# Shaping a minibinder for a calcineurin-like phosphoesterase

The surface this binder covers is a patch of beta strands and adjoining loops toward the C-terminal end of the target, a calcineurin-like phosphoesterase domain-containing protein. It offers a strand edge for backbone pairing, alongside hydrophobic side chains mixed with charged ones. The 65-residue minibinder meets it with a strand, a helix and nearby loops.

Target sequence: MEKNIYFLSDAHLGSLAIPHARTQERRLVRFLDSIKEKASAIYLLGDMFDFWDEYRYVVPKGFTRFLGKLSELTDDGVEVHFFTGNHDVWTYGYLEKECGVIVHKAPITTELYGKIFYLAHGDGLGDPDPMFRFLRRVFHNRCCQRLLNFVHPRWGMALGLNWAKHSRLKRIDGKEVPFMGEEKEYLVRFAQEYQCNHPDIDYLLFGHRHIELDITINKTARMLILGDWISQFTYAVFDGEHLLLGQYVEGESKF

Starting binder: MLELVKLLLDPETGEYAYIVPLPGTSLASTFFDEDDAEEYARARMRYLRSEGWRGLRFRYRTENQ

Here is the predicted structure of the unmutated complex.
Amino acid sequence: MEKNIYFLSDAHLGSLAIPHARTQERRLVRFLDSIKEKASAIYLLGDMFDFWDEYRYVVPKGFTRFLGKLSELTDDGVEVHFFTGNHDVWTYGYLEKECGVIVHKAPITTELYGKIFYLAHGDGLGDPDPMFRFLRRVFHNRCCQRLLNFVHPRWGMALGLNWAKHSRLKRIDGKEVPFMGEEKEYLVRFAQEYQCNHPDIDYLLFGHRHIELDITINKTARMLILGDWISQFTYAVFDGEHLLLGQYVEGESKF
Amino acid sequence: MLELVKLLLDPETGEYAYIVPLPGTSLASTFFDEDDAEEYARARMRYLRSEGWRGLRFRYRTENQ
Repeated sequence: MEKNIYFLSDAHLGSLAIPHARTQERRLVRFLDSIKEKASAIYLLGDMFDFWDEYRYVVPKGFTRFLGKLSELTDDGVEVHFFTGNHDVWTYGYLEKECGVIVHKAPITTELYGKIFYLAHGDGLGDPDPMFRFLRRVFHNRCCQRLLNFVHPRWGMALGLNWAKHSRLKRIDGKEVPFMGEEKEYLVRFAQEYQCNHPDIDYLLFGHRHIELDITINKTARMLILGDWISQFTYAVFDGEHLLLGQYVEGESKF
Repeated sequence: MLELVKLLLDPETGEYAYIVPLPGTSLASTFFDEDDAEEYARARMRYLRSEGWRGLRFRYRTENQ
């Protein structure tokens, strides 16, 4: 039996808008530990940090358990893929070197156990909000990235964390954002068009929207949105034949 | 209860969708081929049992909409 491949996203660790940050990190770590012996690869599809910026000699504190678990997984031979989202763009090699993860700053198409996967965080893919598109351009601008890193980490982190807090509160990201129907969801429209132009793709996986979705598109492919690791704790698991959407549940009994 | 739900999408054409909900959540997987949906549902049941879920039962039903 082949080992499984796991997909999850949007933990937003360290968010000022989320109470009980330690509990959130511990839950994620317990899940990652529970799959360590079952996984050949883990794909973190963006926004695992609420704000992450690597400075020349410092990184944000408060993630010891998560970073340690990532390092343990990669040391044990689990392939860990870390996608940047719109909250953790500012990674410059620390995660790769110290944790052994493979960082992706753009969508990828890859073959996993004979199936073709399109993997993306989903930010900037068909989003109609012009302010979001503008901010995304600013965040990905190299000069703006250099300016942010020139600022003393105290102020740079305060700016980023407060932006992330206000952005989340404005979008109600810590609560279920109403799903407006698959026809109105812009990621669904993007996925349909993209798969139509790349008909070999079997699965398209996204995060970003903090909703759970698993639908067949174009009659031939499945498109998933992974929800989050704030309140939903949803993930996908691929065993080589079936891509299953699940939810991490803790307790004395499971149904 | 893990279910496979056969849902009539269009009464005029007789087209069906096959929905596999995840119990206790709003999460569901949608298919247009009955055999694919059945295979998926059985794979999900096997997975949940391997994760320690107990007392899982499978039910196939048709929903008129």

Each step makes several mutations in the reference, the best binder so far, so no outcome can be pinned on one mutation. All structures and effects on binding here come from calculation rather than experiment.

Step 1. Q: What happens with isoleucine in place of Phe32, glutamine in place of Glu39 and phenylalanine in place of Tyr40? A: The variant is predicted to bind worse. Originally, loop residue Phe32 rests on target Thr216, while on the helix Glu39 hydrogen-bonds to target His242 and Tyr40 to the backbone of target Leu245. Glutamine removes a like charge near target Glu241, but phenylalanine lacks tyrosine's hydroxyl. No reliable pose emerges to show the balance.

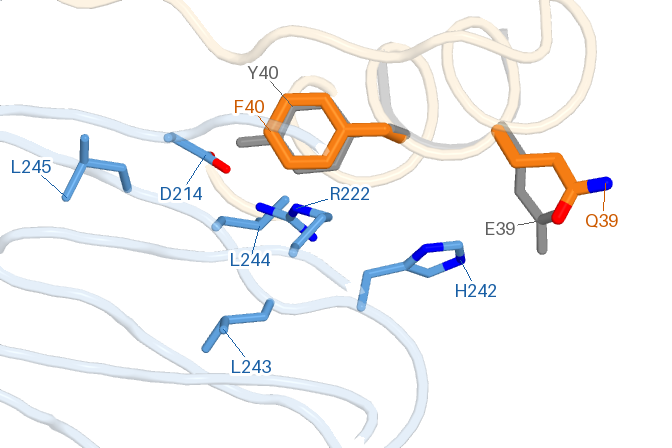
Phenylalanine in place of Tyr40 and glutamine in place of Glu39 near target His242 and Leu245, with old side chains gray, new ones orange and target residues blue. In every panel, a dashed line is a polar contact in that particular model; the text counts only contacts that most of the models share.

Step 2. Q: What about serine in place of Ala43 and phenylalanine in place of Tyr47? A: These helix mutations are expected to reduce affinity sharply. Ala43 lies against target His242, and Tyr47 hydrogen-bonds to target Tyr235 while covering Val237 and Leu244. The variant cannot be placed with confidence; losing that bond or adding polarity to a close contact could be responsible.

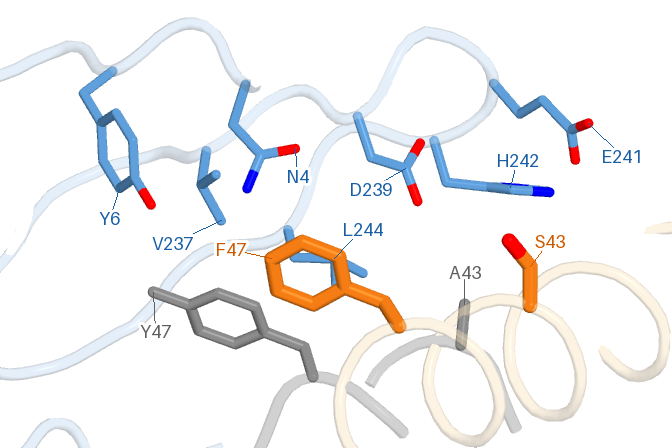
Phenylalanine in place of Tyr47 and serine in place of Ala43, near target Val237, His242 and Leu244.

Step 3. Q: How does the binder fare with tyrosine in place of Thr25, asparagine in place of Ala28 and glutamate in place of Thr30? A: It is predicted to bind worse. The loop tyrosine gains packing and hydrogen bonds with target Gln232 and Gln247, and position 28 still only grazes target Asp214. Glu30 preserves the strand pairing but brings negative charge near target Glu182, which may outweigh the gains.

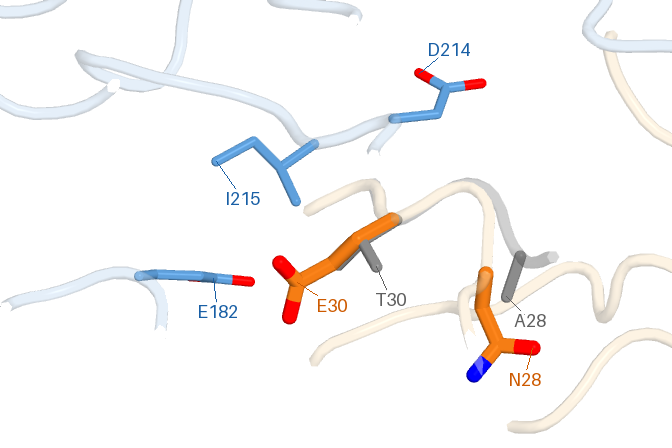
Glutamate in place of Thr30 and asparagine in place of Ala28, near target Glu182, Asp214 and Ile215.

Step 4. Q: What follows from glutamine in place of both Glu15 and Tyr40? A: Much worse binding is predicted, with no dependable pose. Neutral glutamine cannot reproduce the salt bridge from strand residue Glu15 to target Lys219, and it lacks the ring that Tyr40 sets against target Arg222 and Leu244.

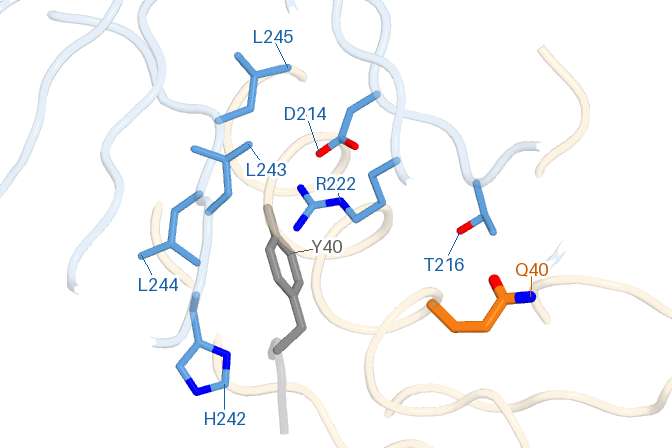
Glutamine in place of Tyr40, overlaid on the reference pose near target Arg222 and Leu244.

Step 5. Q: What about arginine in place of Leu22 and isoleucine in place of both Phe31 and Phe32? A: This is expected to reduce affinity greatly. The original residues touch target Gly246, Arg222 and Thr216, respectively. The new contacts are uncertain, but branched isoleucines may substitute poorly for flat rings where the binder's strand ends.

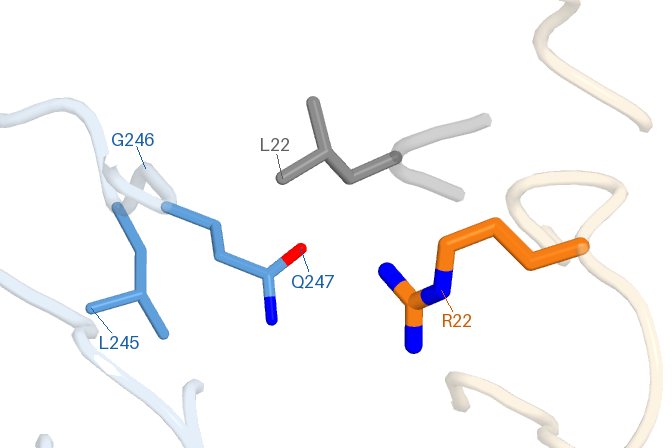
Arginine in place of Leu22, overlaid on the reference pose near target Leu245, Gly246 and Gln247.

Step 6. Q: What comes of valine in place of Thr30 and lysine in place of Tyr40? A: The design is predicted to bind far worse, and its placement is unclear. Valine should suit the backbone pairing with target Asp214 and Thr216. Lysine seems the likelier problem, exchanging a ring beside target Arg222 for another positive charge.

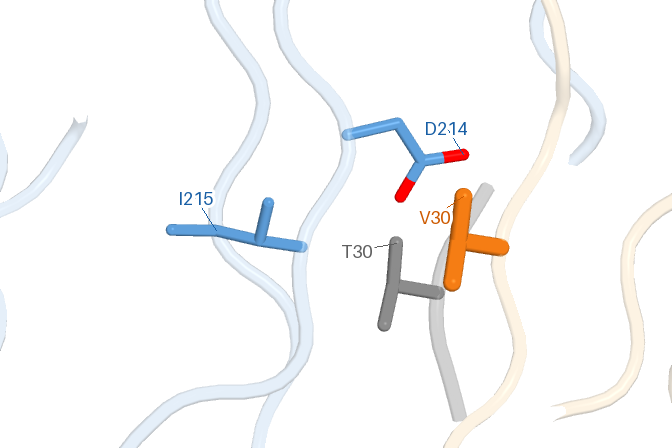
Valine in place of Thr30, overlaid on the reference pose near target Asp214 and Ile215.

Step 7. Q: How about tyrosine in place of Ala28 and isoleucine in place of Tyr47? A: A large loss of affinity is expected, with no trustworthy pose. Ala28 only skims target Asp214, so tyrosine adds considerable bulk there. Isoleucine keeps position 47 hydrophobic but cannot hydrogen-bond to target Tyr235.

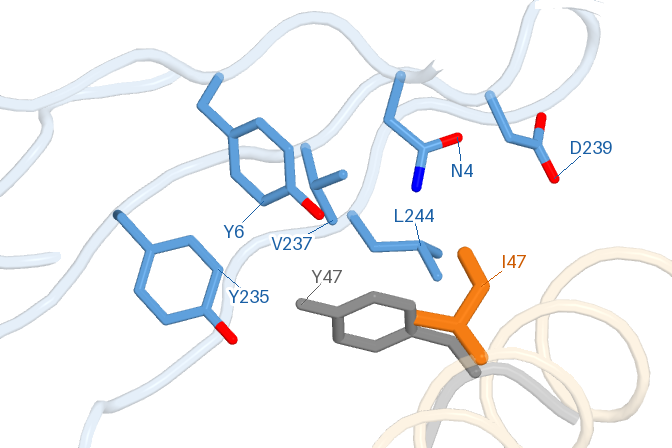
Isoleucine in place of Tyr47, near target Tyr235, Val237 and Leu244.

Step 8. Q: What happens with glutamine in place of Phe31, glycine in place of Phe32 and tyrosine in place of Trp53? A: Predicted binding is much worse. The mutations remove the rings lying on target Arg222 and Thr216 and shrink the loop residue against target Lys254 and Phe255. Lost packing and glycine's flexibility may explain why no clear pose results.

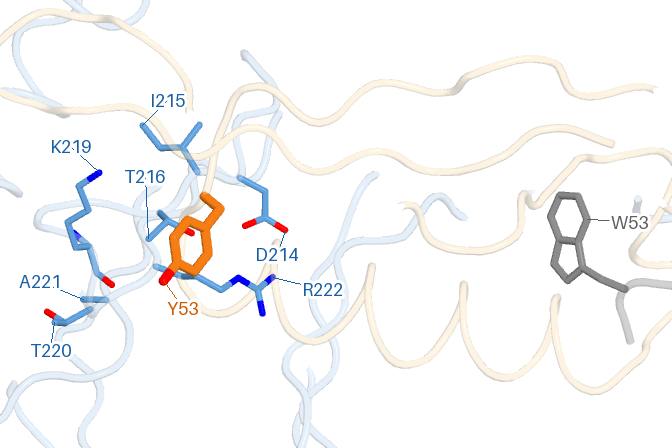
Tyrosine in place of Trp53, overlaid on the reference pose, with target Thr216, Lys219 and Arg222 drawn.

Step 9. Q: What about valine in place of Ala28, isoleucine in place of Thr30 and glutamine in place of Arg44? A: These are expected to enhance affinity greatly. On the helix, Arg44 hardly reaches target Leu244 and Leu245, whereas Gln44 nestles against both and hydrogen-bonds to the latter's backbone. Val28 and Ile30 keep their predecessors' contacts, but both favor strand geometry, and isoleucine plausibly suits hydrophobic target Ile215. Binder Leu22 and Thr25 also gain packing against target Leu245 and Gln247, respectively. All three mutations carry forward into the new reference.

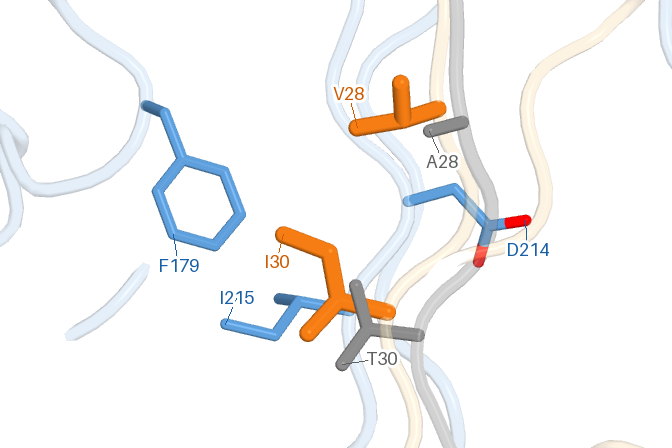
Isoleucine in place of Thr30 and valine in place of Ala28, near target Phe179, Asp214 and Ile215.

Step 10. Q: What follows from leucine in place of Thr25 and tryptophan in place of Leu27? A: This loop variant is predicted to bind worse. Position 25 still touches target Gln247. Tryptophan retains target Glu212 and Leu245 and adds Leu226 and Thr234, but loses Leu213, while binder Trp53 gains target Val249. These contacts do not clearly explain the decline.

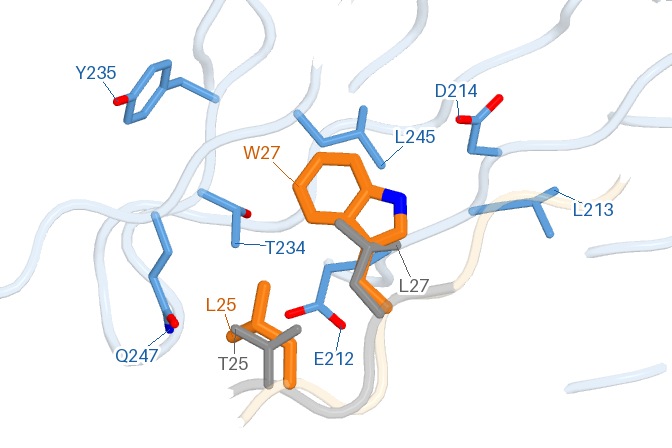
Tryptophan in place of Leu27 and leucine in place of Thr25, near target Leu213, Thr234 and Gln247.

Step 11. Q: How about tyrosine in place of Leu27, leucine in place of Phe31 and aspartate in place of Glu51? A: Together they are expected to reduce affinity steeply, and the pose becomes uncertain. Tyrosine brings a hydroxyl toward target Leu213 and Leu245, and leucine removes the ring on target Arg222. The shorter aspartate may strain the helix's salt bridge to target Lys38.

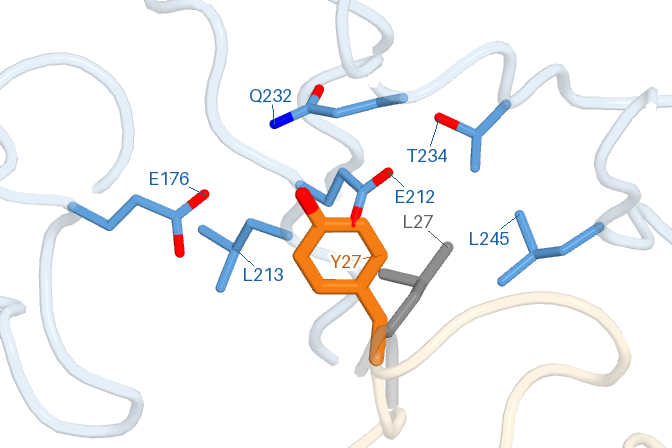
Tyrosine in place of Leu27, overlaid on the reference pose near target Glu212, Leu213 and Leu245.

Step 12. Q: What do tyrosine in place of Val28 and isoleucine in place of Tyr47 do to this reference? A: It is predicted to bind far worse, with no convincing pose. As in step 7, added bulk near target Asp214 accompanies loss of the hydroxyl that bonds to target Tyr235. The mutations from step 9 do not compensate.

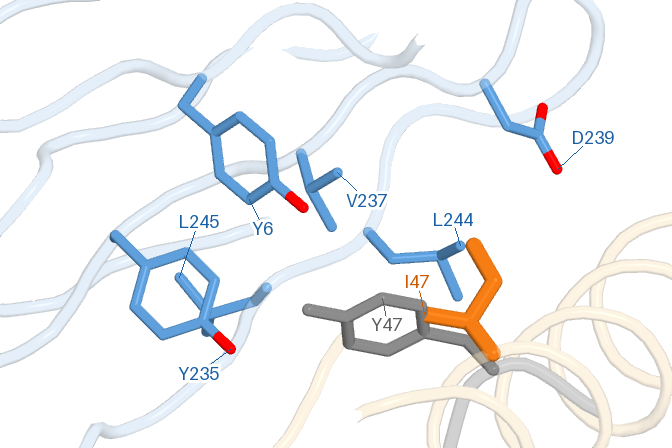
Isoleucine in place of Tyr47, beside target Tyr235, Val237 and Leu244.

Step 13. Q: What comes of histidine in place of both Val28 and Ser29, plus aspartate in place of Tyr40? A: Expected affinity falls a long way. Little Ser29 hydrogen-bonds to target Asp214, where histidines may crowd the strand, and aspartate cannot supply Tyr40's broad contact with target Arg222 and Leu244. The new arrangement is unresolved.

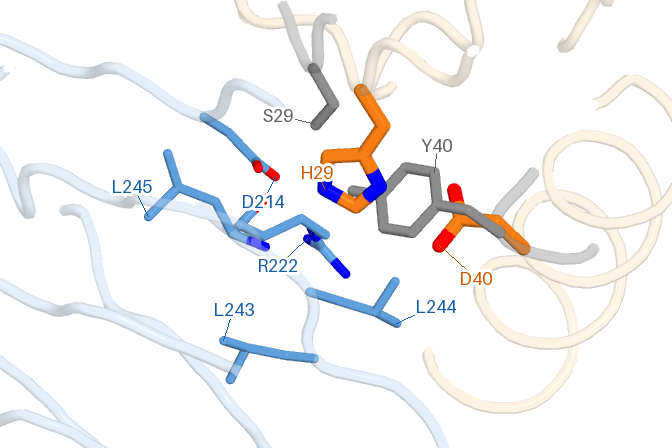
Histidine in place of Ser29 and aspartate in place of Tyr40, near target Asp214, Arg222 and Leu244.

Step 14. Q: What happens with valine in place of Leu27, glutamate in place of Phe31 and leucine in place of Phe32? A: The variant is predicted to bind much worse. The strand appears to slip: Val27 now pairs with the backbone of target Glu212 and Asp214, and binder Ser29 with target Asp214 and Thr216, losing its side-chain bond. Glu31 meets target Thr216 instead of Arg222, and Leu32 has no lasting contact. New backbone bonds apparently do not repay the displaced side chains.

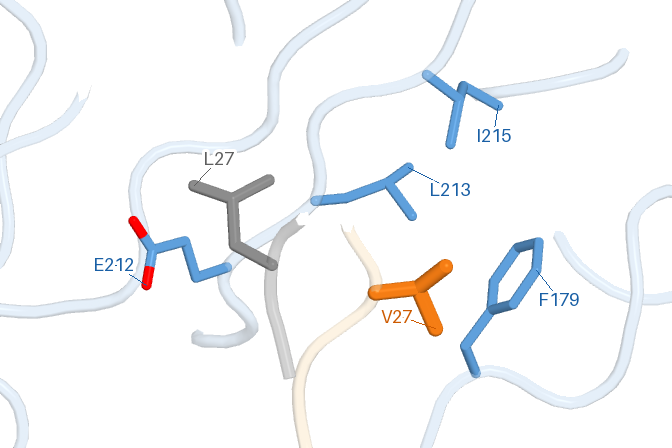
Valine in place of Leu27, with the old binder overlaid on the new pose near target Phe179, Glu212 and Leu213.

Step 15. Q: What about leucine in place of Val28, glutamate in place of Ser29 and tyrosine in place of Phe31? A: These strand mutations are expected to reduce affinity severely. Tyrosine retains a ring for target Arg222, but glutamate puts an acid where serine bonds to target Asp214. Repulsion is plausible, though there is no reliable pose to confirm it.

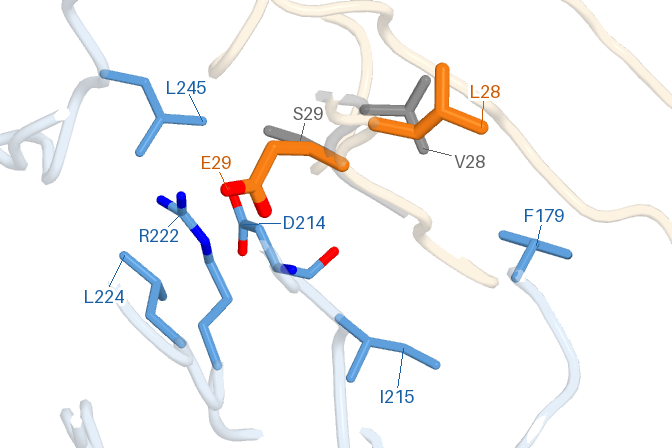
Glutamate in place of Ser29 and leucine in place of Val28, overlaid on the reference pose near target Asp214 and Arg222.

Step 16. Q: How does the binder fare with tryptophan in place of Val28, valine in place of Ser29 and isoleucine in place of Phe32? A: Far worse binding is predicted, without a settled pose. Valine lacks serine's hydroxyl for target Asp214, tryptophan adds bulk next door, and isoleucine may fit target Ile215 and Thr216 less well than the ring does.

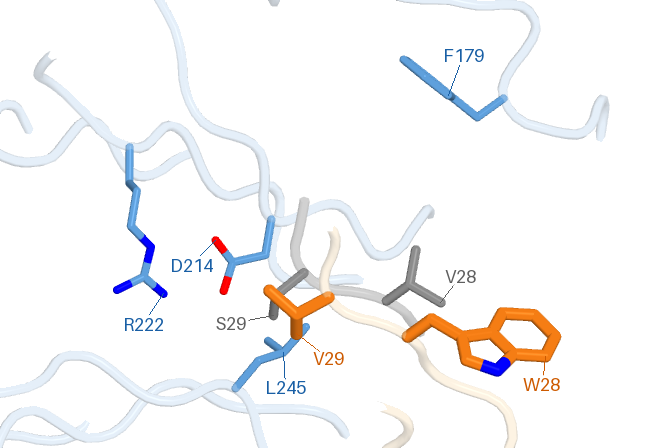
Valine in place of Ser29 and tryptophan in place of Val28, near target Phe179 and Asp214.

Step 17. Q: What follows from threonine in place of Ser26 and phenylalanine in place of Leu27? A: This loop variant is predicted to bind better. Ser26 has no consistent partner, whereas Thr26 hydrogen-bonds to target Glu212. Phe27 keeps target Glu212, Leu213 and Leu245, adds Thr234 and makes a backbone hydrogen bond with Glu212. Binder Val28 also gains backbone pairing with target Asp214, suggesting a better-seated strand. Both mutations are kept.

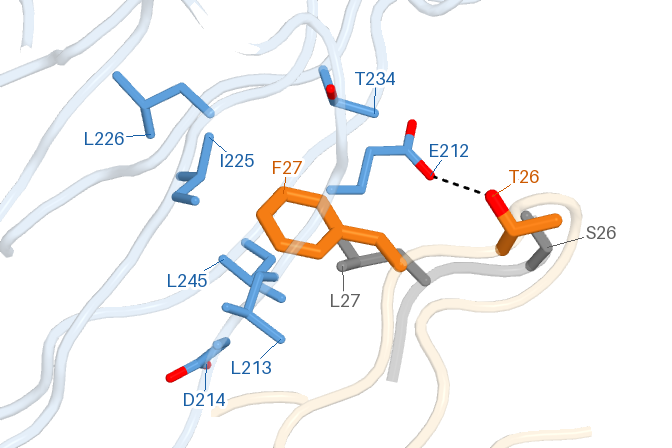
Phenylalanine in place of Leu27 and threonine in place of Ser26, near target Glu212, Leu213 and Thr234.

The best design overall combines steps 9 and 17, carrying Thr26, Phe27, Val28, Ile30 and Gln44. It has a confidently modelled interface and is predicted to bind far better than the start.

Final binder: MLELVKLLLDPETGEYAYIVPLPGTTFVSIFFDEDDAEEYARAQMRYLRSEGWRGLRFRYRTENQ

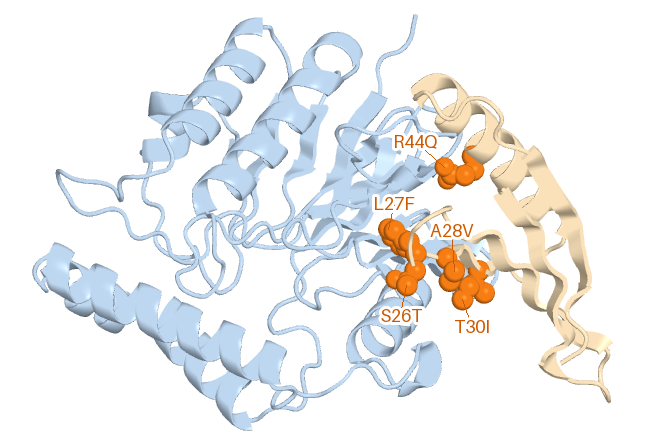
The final complex, with the target pale blue, the binder pale orange and side chains that differ from the start as orange spheres.

Against this target, the predictions favor a binder strand paired with target Asp214 and Thr216, bearing beta-branched hydrophobic residues at 28 and 30 and a small hydrogen-bonding serine at 29, followed by phenylalanines at 31 and 32. In the preceding loop they favor threonine at 26 for target Glu212, together with phenylalanine at 27, which reaches target Thr234 without giving up Leu213. On the binder's helix they favor tyrosines at 40 and 47 around target Leu244, alanine at 43, glutamine at 44 for the backbone of target Leu245, and glutamate at 51 for target Lys38.

The predictions disfavor combinations that put acids at binder positions 29 or 30 near the target's own, put larger residues than valine at 28, or replace the aromatics at 31, 32, 40 or 47. Since the mutations always come in groups, each of these preferences remains an inference.